A methionine on one helix of the target, Theileria prefoldin subunit 3, sits amid the binding site, with a phenylalanine and a histidine of the starting minibinder resting against it. All structures and outcomes here are computed predictions, and none has been checked by experiment.

Target sequence: MNYSDFISNDASNSNVPEAKYIDNIEKFVGDRNSAELTQVAKELLAKYRFMEKNSMSKIGLIKDKLPELKDAINTLEKLKKKKESGDKSDIITYFKISDTLYSEARIPYTESAFLWLGANTMVEYPIDDAIKLLTDQHDGIELLIDSINLELDWIKRQITCTEITVARLHNYTVMKNAANQPKSENVK

Starting binder: SMSLRERLEALYEEAKEQGDPPAIRKAEALLQILADAEENGGEEAQDDIIDAQFQAHALATQLQQQ

In silico complex, binder last:
């Protein structure tokens, strides 16, 4: 059973194997078992569909990080504007203790921010450095999403090609079996 | 462009950097499959290489989610 019959050899260095376009299904099958070839093509199709599902799920998880990054960057930009204007006053806000109870909070003037980097690690950065770090992360995520979307378009084309091959193999098998079906034997 | 071996080696190093033992073992297994395919050759070796390409993509996707 051989996936290579359905995969282009020129795609050996590709992240996503390229499905072979089969011009003549009868010539492709030859003397081989068309039902067995259909099963191999279906297994290949399942591999491509799993690849598609994984890439779509990855985009969803990655996109979920963008709103929090954007909010953090916007907040840091406000701190930067405050610093640049010479406004050294405290920030007055309301801290939620419960649904109906708030306390007034004073945030002392600061020219730095603490960023949570994961693994119980928090690091202090100057405002400009924090903005750059988070902006680079945000832009990197957008570039990664774009790259995955381009790859998804390629995967979908391979799925379509393989679906057509499966359908043509199935149709060929049905037609061949109908032509070669033995007659029922008389029972004694 | 990167060969499958170069890609698998990069995935192995990334899995080590992330401290992900199942991913390390997966990369090692795929590299062994590739080495065996290169030694043996033939149509079955080509199938193993293609399957390793699909598994390398799945591993890369997993590591990029972290």
């Amino acid at each position: 059973m051989n996936y290579s019959d359905f995969i282009s050899n020129d795609a050996s260095n590709s992240n996503v194997p390229e499905a072979k376009y089969i011009d003549n299904i009868e010539k492709f099958v030859g003397d081989r078992n068309s039902a067995e070839l259909t099963q191999v093509a279906k297994e290949l199709l399942a591999k491509y569909r799993f690849m598609e599902k994984n890439s779509m799920s990855k985009i969803g998880l990655i996109k979920d990080k963008l709103p929090e990054l954007k909010d953090a960057i916007n907040t840091l930009e406000k701190l930067k504007k405050k610093k640049e204007s010479g406004d050294k006053s405290d920030i007055i806000t309301y801290f939620k203790i419960s649904d109906t109870l708030y306390s007034e909070a004073r945030i002392p003037y600061t020219e730095s921010a603490f960023l949570w980097l994961g693994a119980n690690t928090m690091v202090e950065y100057p405002i400009d450095d924090a903005i750059k770090l988070l902006t680079d992360q945000h832009d990197g995520i957008e570039l990664l999403i774009d790259s995955i979307n381009l790859e998804l378009d390629w995967i979908k084309r391979q799925i379509t090609c393989t679906e057509i091959t499966v359908a043509r193999l199935h149709n060929y098998t049905v037609m061949k079996n109908a032509a070669n079906q033995p007659k029922s034997e008389n029972v004694k | 462009s990167m060969s499958l071996r170069e890609r698998l080696e990069a995935l192995y190093e990334e899995a080590k950097e992330q401290g992900d033992p199942p991913a390390i073992r997966k990369a090692e297994a795929l590299l062994q499959i590739l080495a065996d395919a290169e030694e043996n050759g033939g149509e079955e070796a080509q199938d193993d290489i293609i399957d390793a390409q699909f598994q390398a993509h799945a591993l890369a996707t997993q590591l990029q989610q972290q």

That methionine is target M51, and its partners are binder F54 and H57. The 66-residue binder meets the target mostly through helix 3. Each candidate is made from the best design so far, the incumbent, and compared with it.

Q: What does the substitution D51M, in binder helix 3, do?

A: The candidate is predicted to bind worse and is dropped. Aspartate forms a salt bridge with target K47, whereas methionine lies against target Y3 and K47. In this background, the nonpolar contact apparently does not repay the lost charge pair.

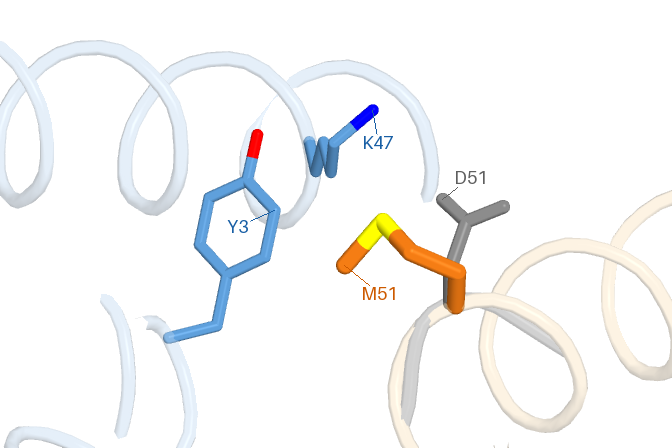
D51M near target Y3 and K47, with the old side chain gray, the new one orange and target residues blue. Here and below, any dashes link polar atoms that lie close in one sampled model; only those that persist from model to model count as bonds in the text.

Q: How does D20N, in a binder loop, fare alongside D47N and Q53M in helix 3?

A: The set is predicted to be neutral, so the incumbent stays. Position 20 has no lasting contact with the target either way. Binder N47 still touches target N2 and Y3 and hydrogen bonds to the Y3 backbone, but loses the bond to S4. Binder M53 exchanges hydrogen bonds to the backbone of target S12 and S14 for contact with N15, while staying against P17.

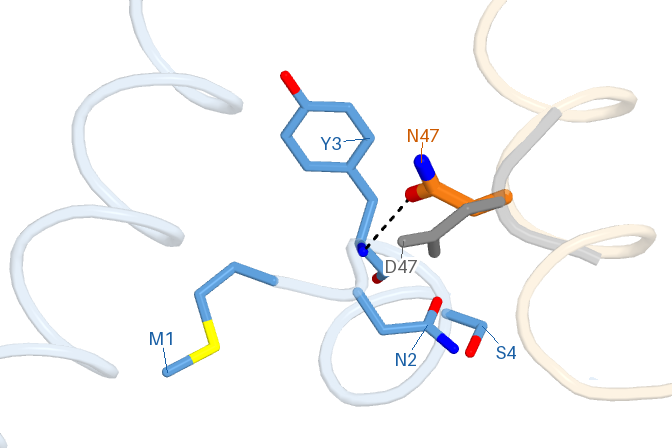
D47N beside target M1, N2, Y3 and S4.

Q: What follows from Q64F, near the end of helix 3?

A: Predicted binding is stronger, and this candidate becomes the incumbent. Glutamine hydrogen bonds to target K58. Phenylalanine gives up that bond but stays against the lysine and also reaches target I62 and L144, nonpolar side chains that plausibly suit an aromatic ring. Nearby, binder Q65 gains a hydrogen bond to target S57.

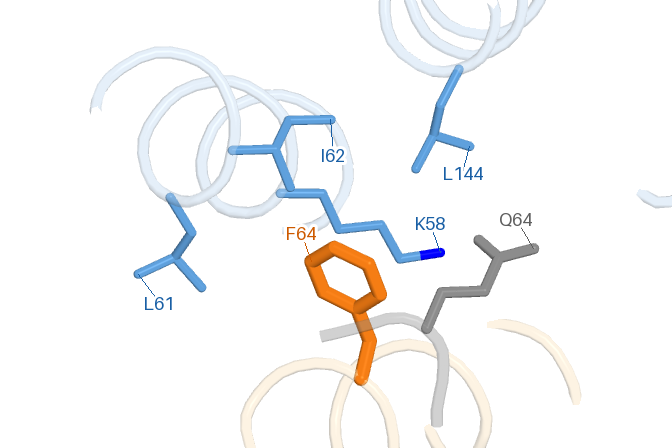
Q64F among target K58, L61, I62 and L144.

Q: With F64 in place, how does D51M fare?

A: It comes out far behind in the prediction and is discarded. The salt bridge to target K47 is no longer possible, and the binder cannot be placed reliably on the target, so there are no new contacts to interpret.

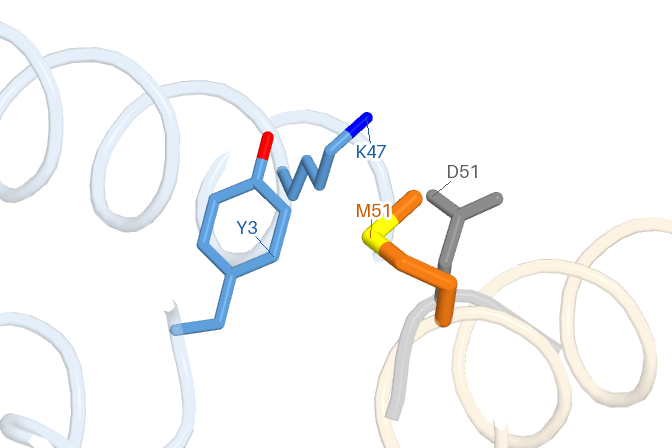
D51M with target Y3 and K47.

Q: What is the effect of T61Q, in helix 3?

A: It is computed to be strongly unfavorable, so threonine stays. Binder T61 rests against target N54 and K58, and glutamine keeps only K58. Binder F64 also loses touch with target K58 and I62, and binder Q65 loses its bond to target S57. The longer side chain may unsettle this whole end of the helix.

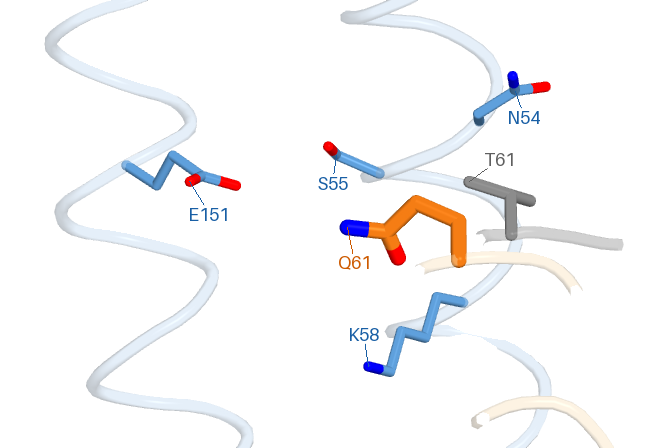
T61Q near target N54, S55, K58 and E151.

Q: Suppose L4M, in helix 1, is combined with I50Y and F64L in helix 3. What happens?

A: Predicted binding is weaker, and none of them is kept. Position 4 makes no stable target contact. Binder Y50 retains isoleucine's contacts with target Y3, S4 and I7, adding P17 and a hydrogen bond to N9. Binder L64 meets target K58 and I148 but leaves I62 and L144. Losing the ring may outweigh the gains, though the effects cannot be separated.

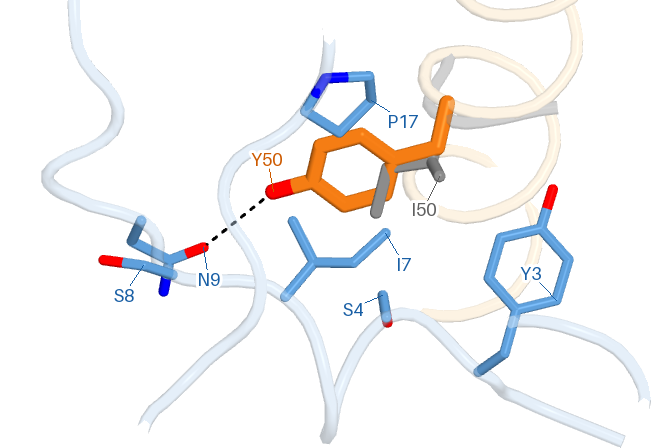
I50Y with target Y3, S4, I7, N9 and P17.

Q: How does H57E, in helix 3, compare with the incumbent?

A: It is predicted to bind far worse and is set aside. Histidine lies on target M51 and hydrogen bonds to target E151. Glutamate keeps the methionine contact but puts a negative charge beside E151, probably turning an attraction into a repulsion.

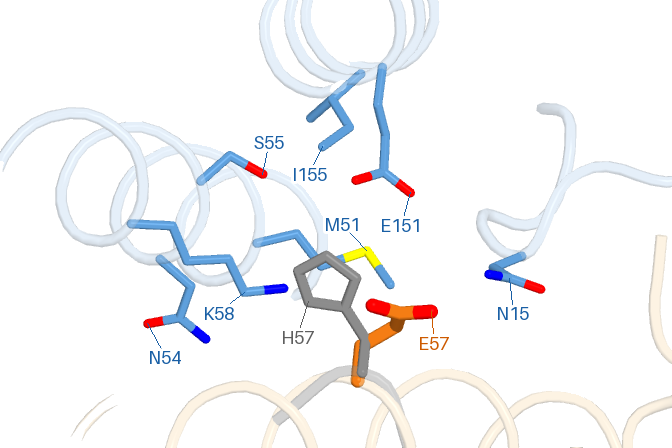
H57E amid target residues including M51, S55 and E151.

Q: What does Q53M do on its own?

A: Predicted binding is about the same, and glutamine stays. Both side chains touch target P17, but methionine lacks the hydrogen bond to the backbone of target S14. That bond seems to be dispensable.

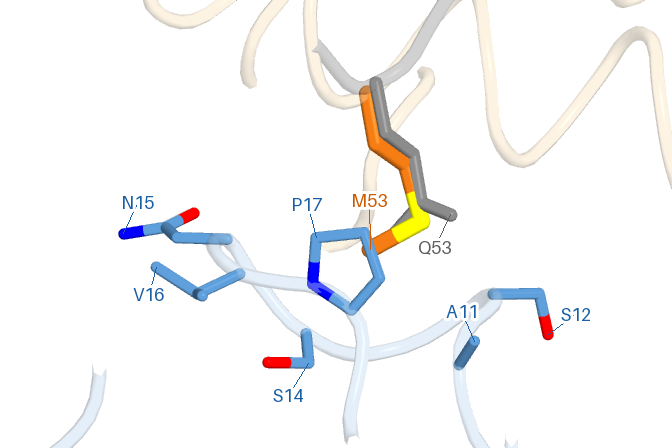
Q53M beside target S14, N15, V16 and P17.

Q: And Q53L, at the same position?

A: Leucine is predicted to be highly deleterious and is not adopted. Glutamine's contacts with target S14 and P17 give way to a complex with no dependable arrangement. Since methionine is tolerated, leucine's branched shape is a likelier cause than its lack of polarity.

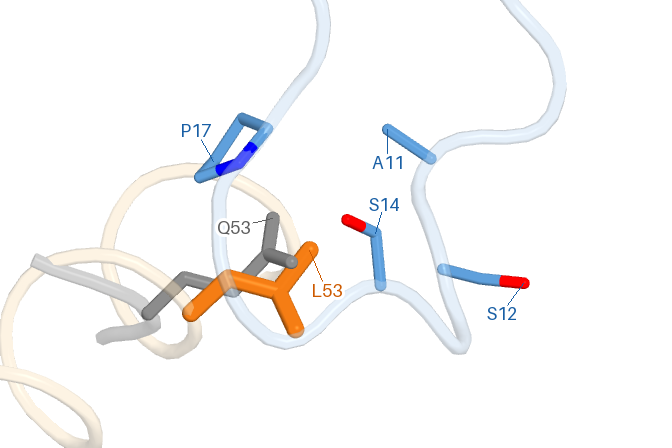
Q53L near target A11, S12, S14 and P17.

Q: What about an aromatic ring there, with Q53Y?

A: This candidate falls far behind in the prediction, leaving the incumbent in place. Tyrosine touches target N15 and P17 and loses the bond to S14. Methionine loses that bond without penalty, so the contacts do not explain the drop. Perhaps this target loop accommodates a slender, flexible chain more easily than a rigid ring.

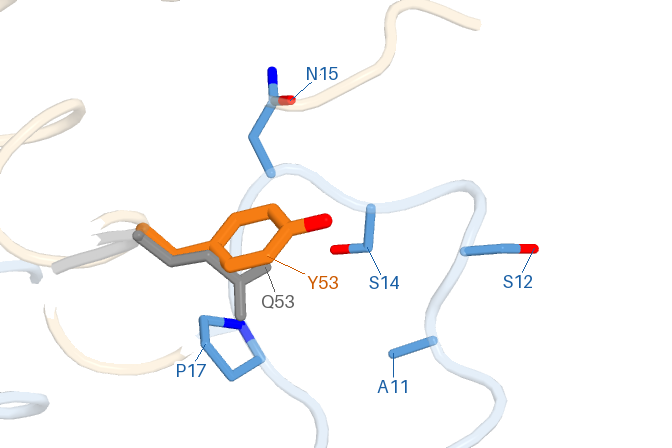
Q53Y with target S12, S14, N15 and P17.

Q: What comes of F64A?

A: It is computed to be unfavorable, so phenylalanine remains. Alanine keeps none of the ring's contacts with target K58, I62 and L144, and binder T61 also parts from K58. This supports the idea that covering the nonpolar patch is what makes F64 useful.

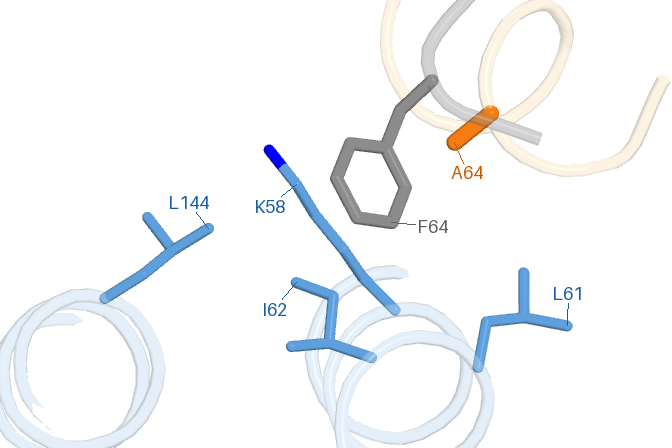
F64A opposite target K58, L61, I62 and L144.

Q: How does A60E, in helix 3, fare?

A: The candidate is predicted to bind better and becomes the incumbent, carrying E60 and F64. Alanine only grazes target K58, while glutamate reaches it and forms a salt bridge. The new charge pair likely accounts for the gain, which comes despite a lost hydrogen bond between binder R7 and target N15.

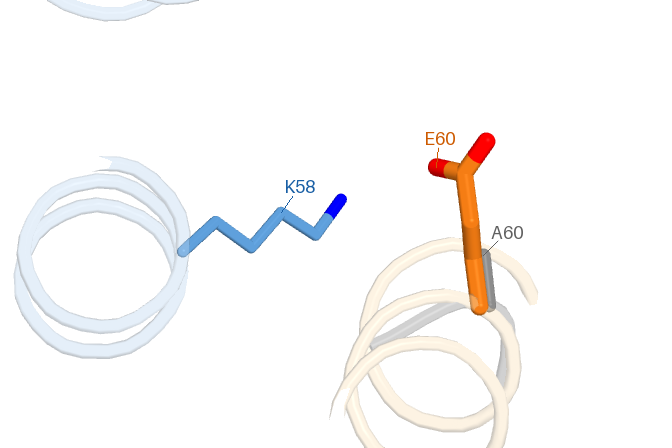
A60E next to target K58.

Q: What happens when E43W, D51M and H57Y are made together in helix 3?

A: Predicted binding is much weaker, and the set is dropped. Tryptophan removes a negative charge near target D5 but only brushes the target's N-terminus. Binder M51 again trades the salt bridge for contact with target Y3 and K47. Tyrosine, like histidine, touches target M51 and hydrogen bonds to S55 and E151. The contacts do not single out a cause.

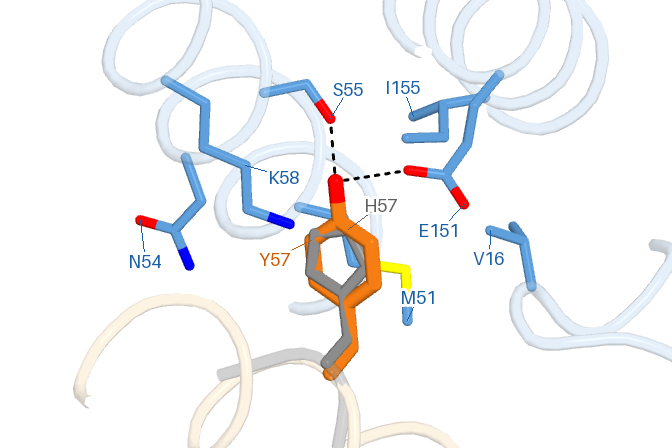
H57Y among target residues including M51, S55, E151 and I155.

Q: What does H57N do by itself?

A: It is computed to be very unfavorable, and histidine is retained. Asparagine still touches target M51, but hydrogen bonds to target N54 in place of S55 and E151. It is probably too short to reach histidine's partners.

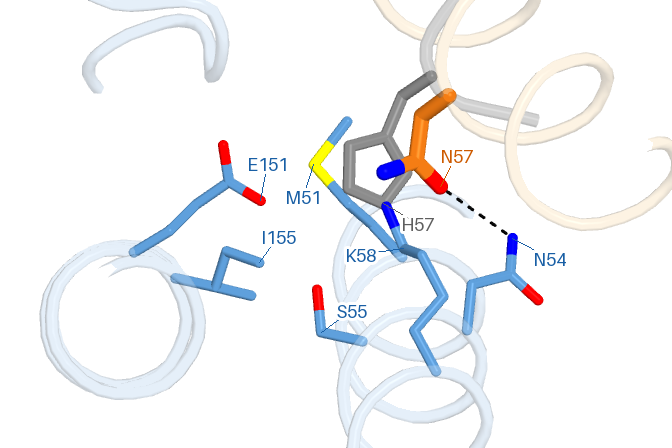
H57N near target M51, N54, S55 and E151.

Q: How does D47N fare as a single substitution?

A: It draws level in the prediction, so aspartate stays. Both residues touch target N2, and the hydrogen bonds to the target backbone shift from Y3 and S4 to M1 and Y3. A neutral polar group appears to serve about as well as a charged one.

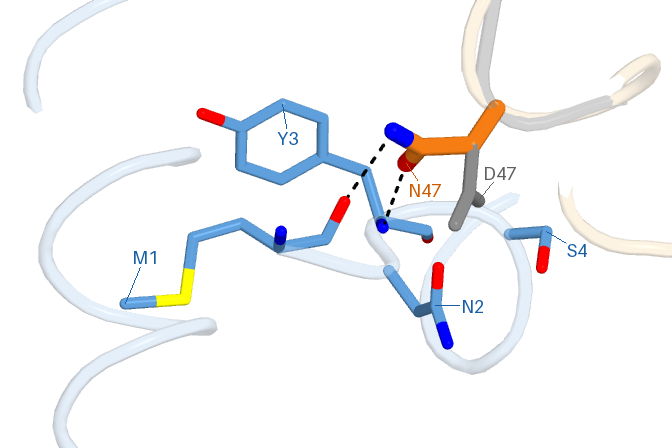
D47N with target M1, N2, Y3 and S4.

Q: With E60 present, what is the effect of Q53M?

A: It is again predicted to be neutral and is not carried forward. Glutamine here touches only target P17, while methionine also lies along target S14 and V16. The wider contact brings no evident benefit.

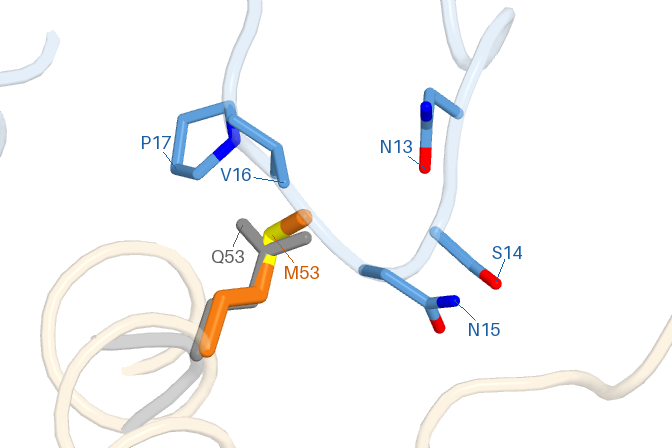
Q53M alongside target N13, S14, N15, V16 and P17.

Q: What results from combining D51M and Q53M with Q65L, near the end of helix 3?

A: The candidate comes out ahead in the prediction, and all three are kept. Binder L65 gives up glutamine's hydrogen bond to target S57 and settles against S57, K58 and L61. Binder M53 touches target V16 and P17, and binder M51 lies on target Y3 and K47 without the salt bridge. Leucine is a tempting explanation, since it suits target L61 and neither methionine helps alone in earlier backgrounds. But Q65L is never tried by itself, so the credit belongs to the combination.

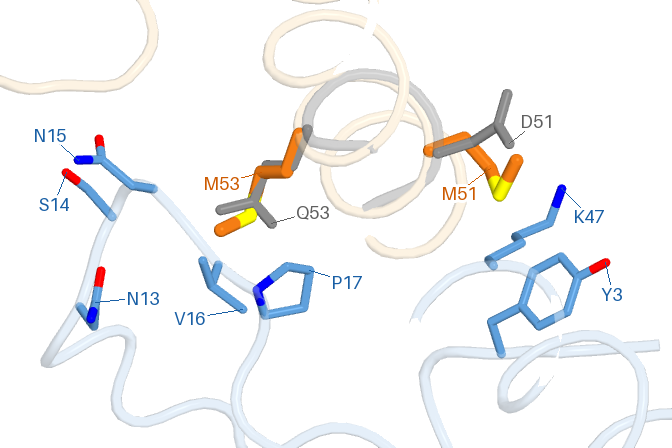
Q53M and D51M with target residues including Y3, V16, P17 and K47.

The best design overall carries D51M, Q53M, A60E, Q64F and Q65L. It is predicted to bind far better than the start, with a confidently modelled interface.

Final binder: SMSLRERLEALYEEAKEQGDPPAIRKAEALLQILADAEENGGEEAQDDIIMAMFQAHALETQLFLQ

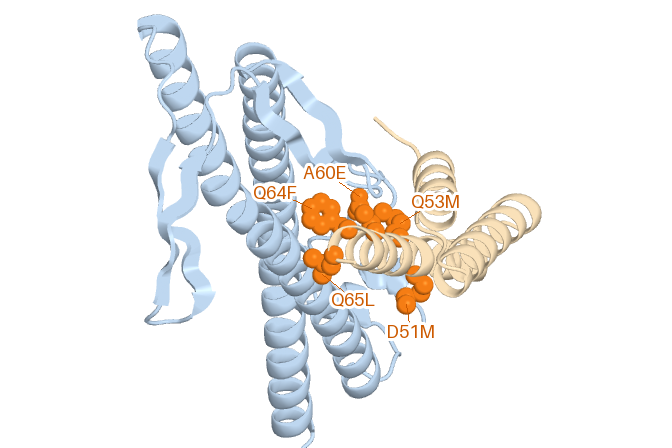
The whole final complex, with the target pale blue, the binder pale orange and side chains that differ from the start as orange spheres.

The predictions favor a binder helix that surrounds target K58, with glutamate at position 60 for its charge and phenylalanine at 64 for its hydrocarbon stem and the neighboring L61, I62 and L144. They also favor histidine at 57, bonding to target S55 and E151, and a compact threonine at 61. Binder F54, never varied, sits among target P17, L44, K47, Y48 and M51, while binder I50 covers target Y3, S4 and I7, and binder R7 holds target N15.

Position 47 accepts aspartate or asparagine against the target backbone, and position 53 accepts flexible glutamine or methionine. At 51, the predictions prefer aspartate opposite target K47 when that position alone is changed, and methionine comes out ahead only in company with binder M53 and L65. They disfavor leucine or tyrosine at 53, glutamate or asparagine at 57, glutamine at 61, and a side chain at 64 too small to reach the nonpolar patch.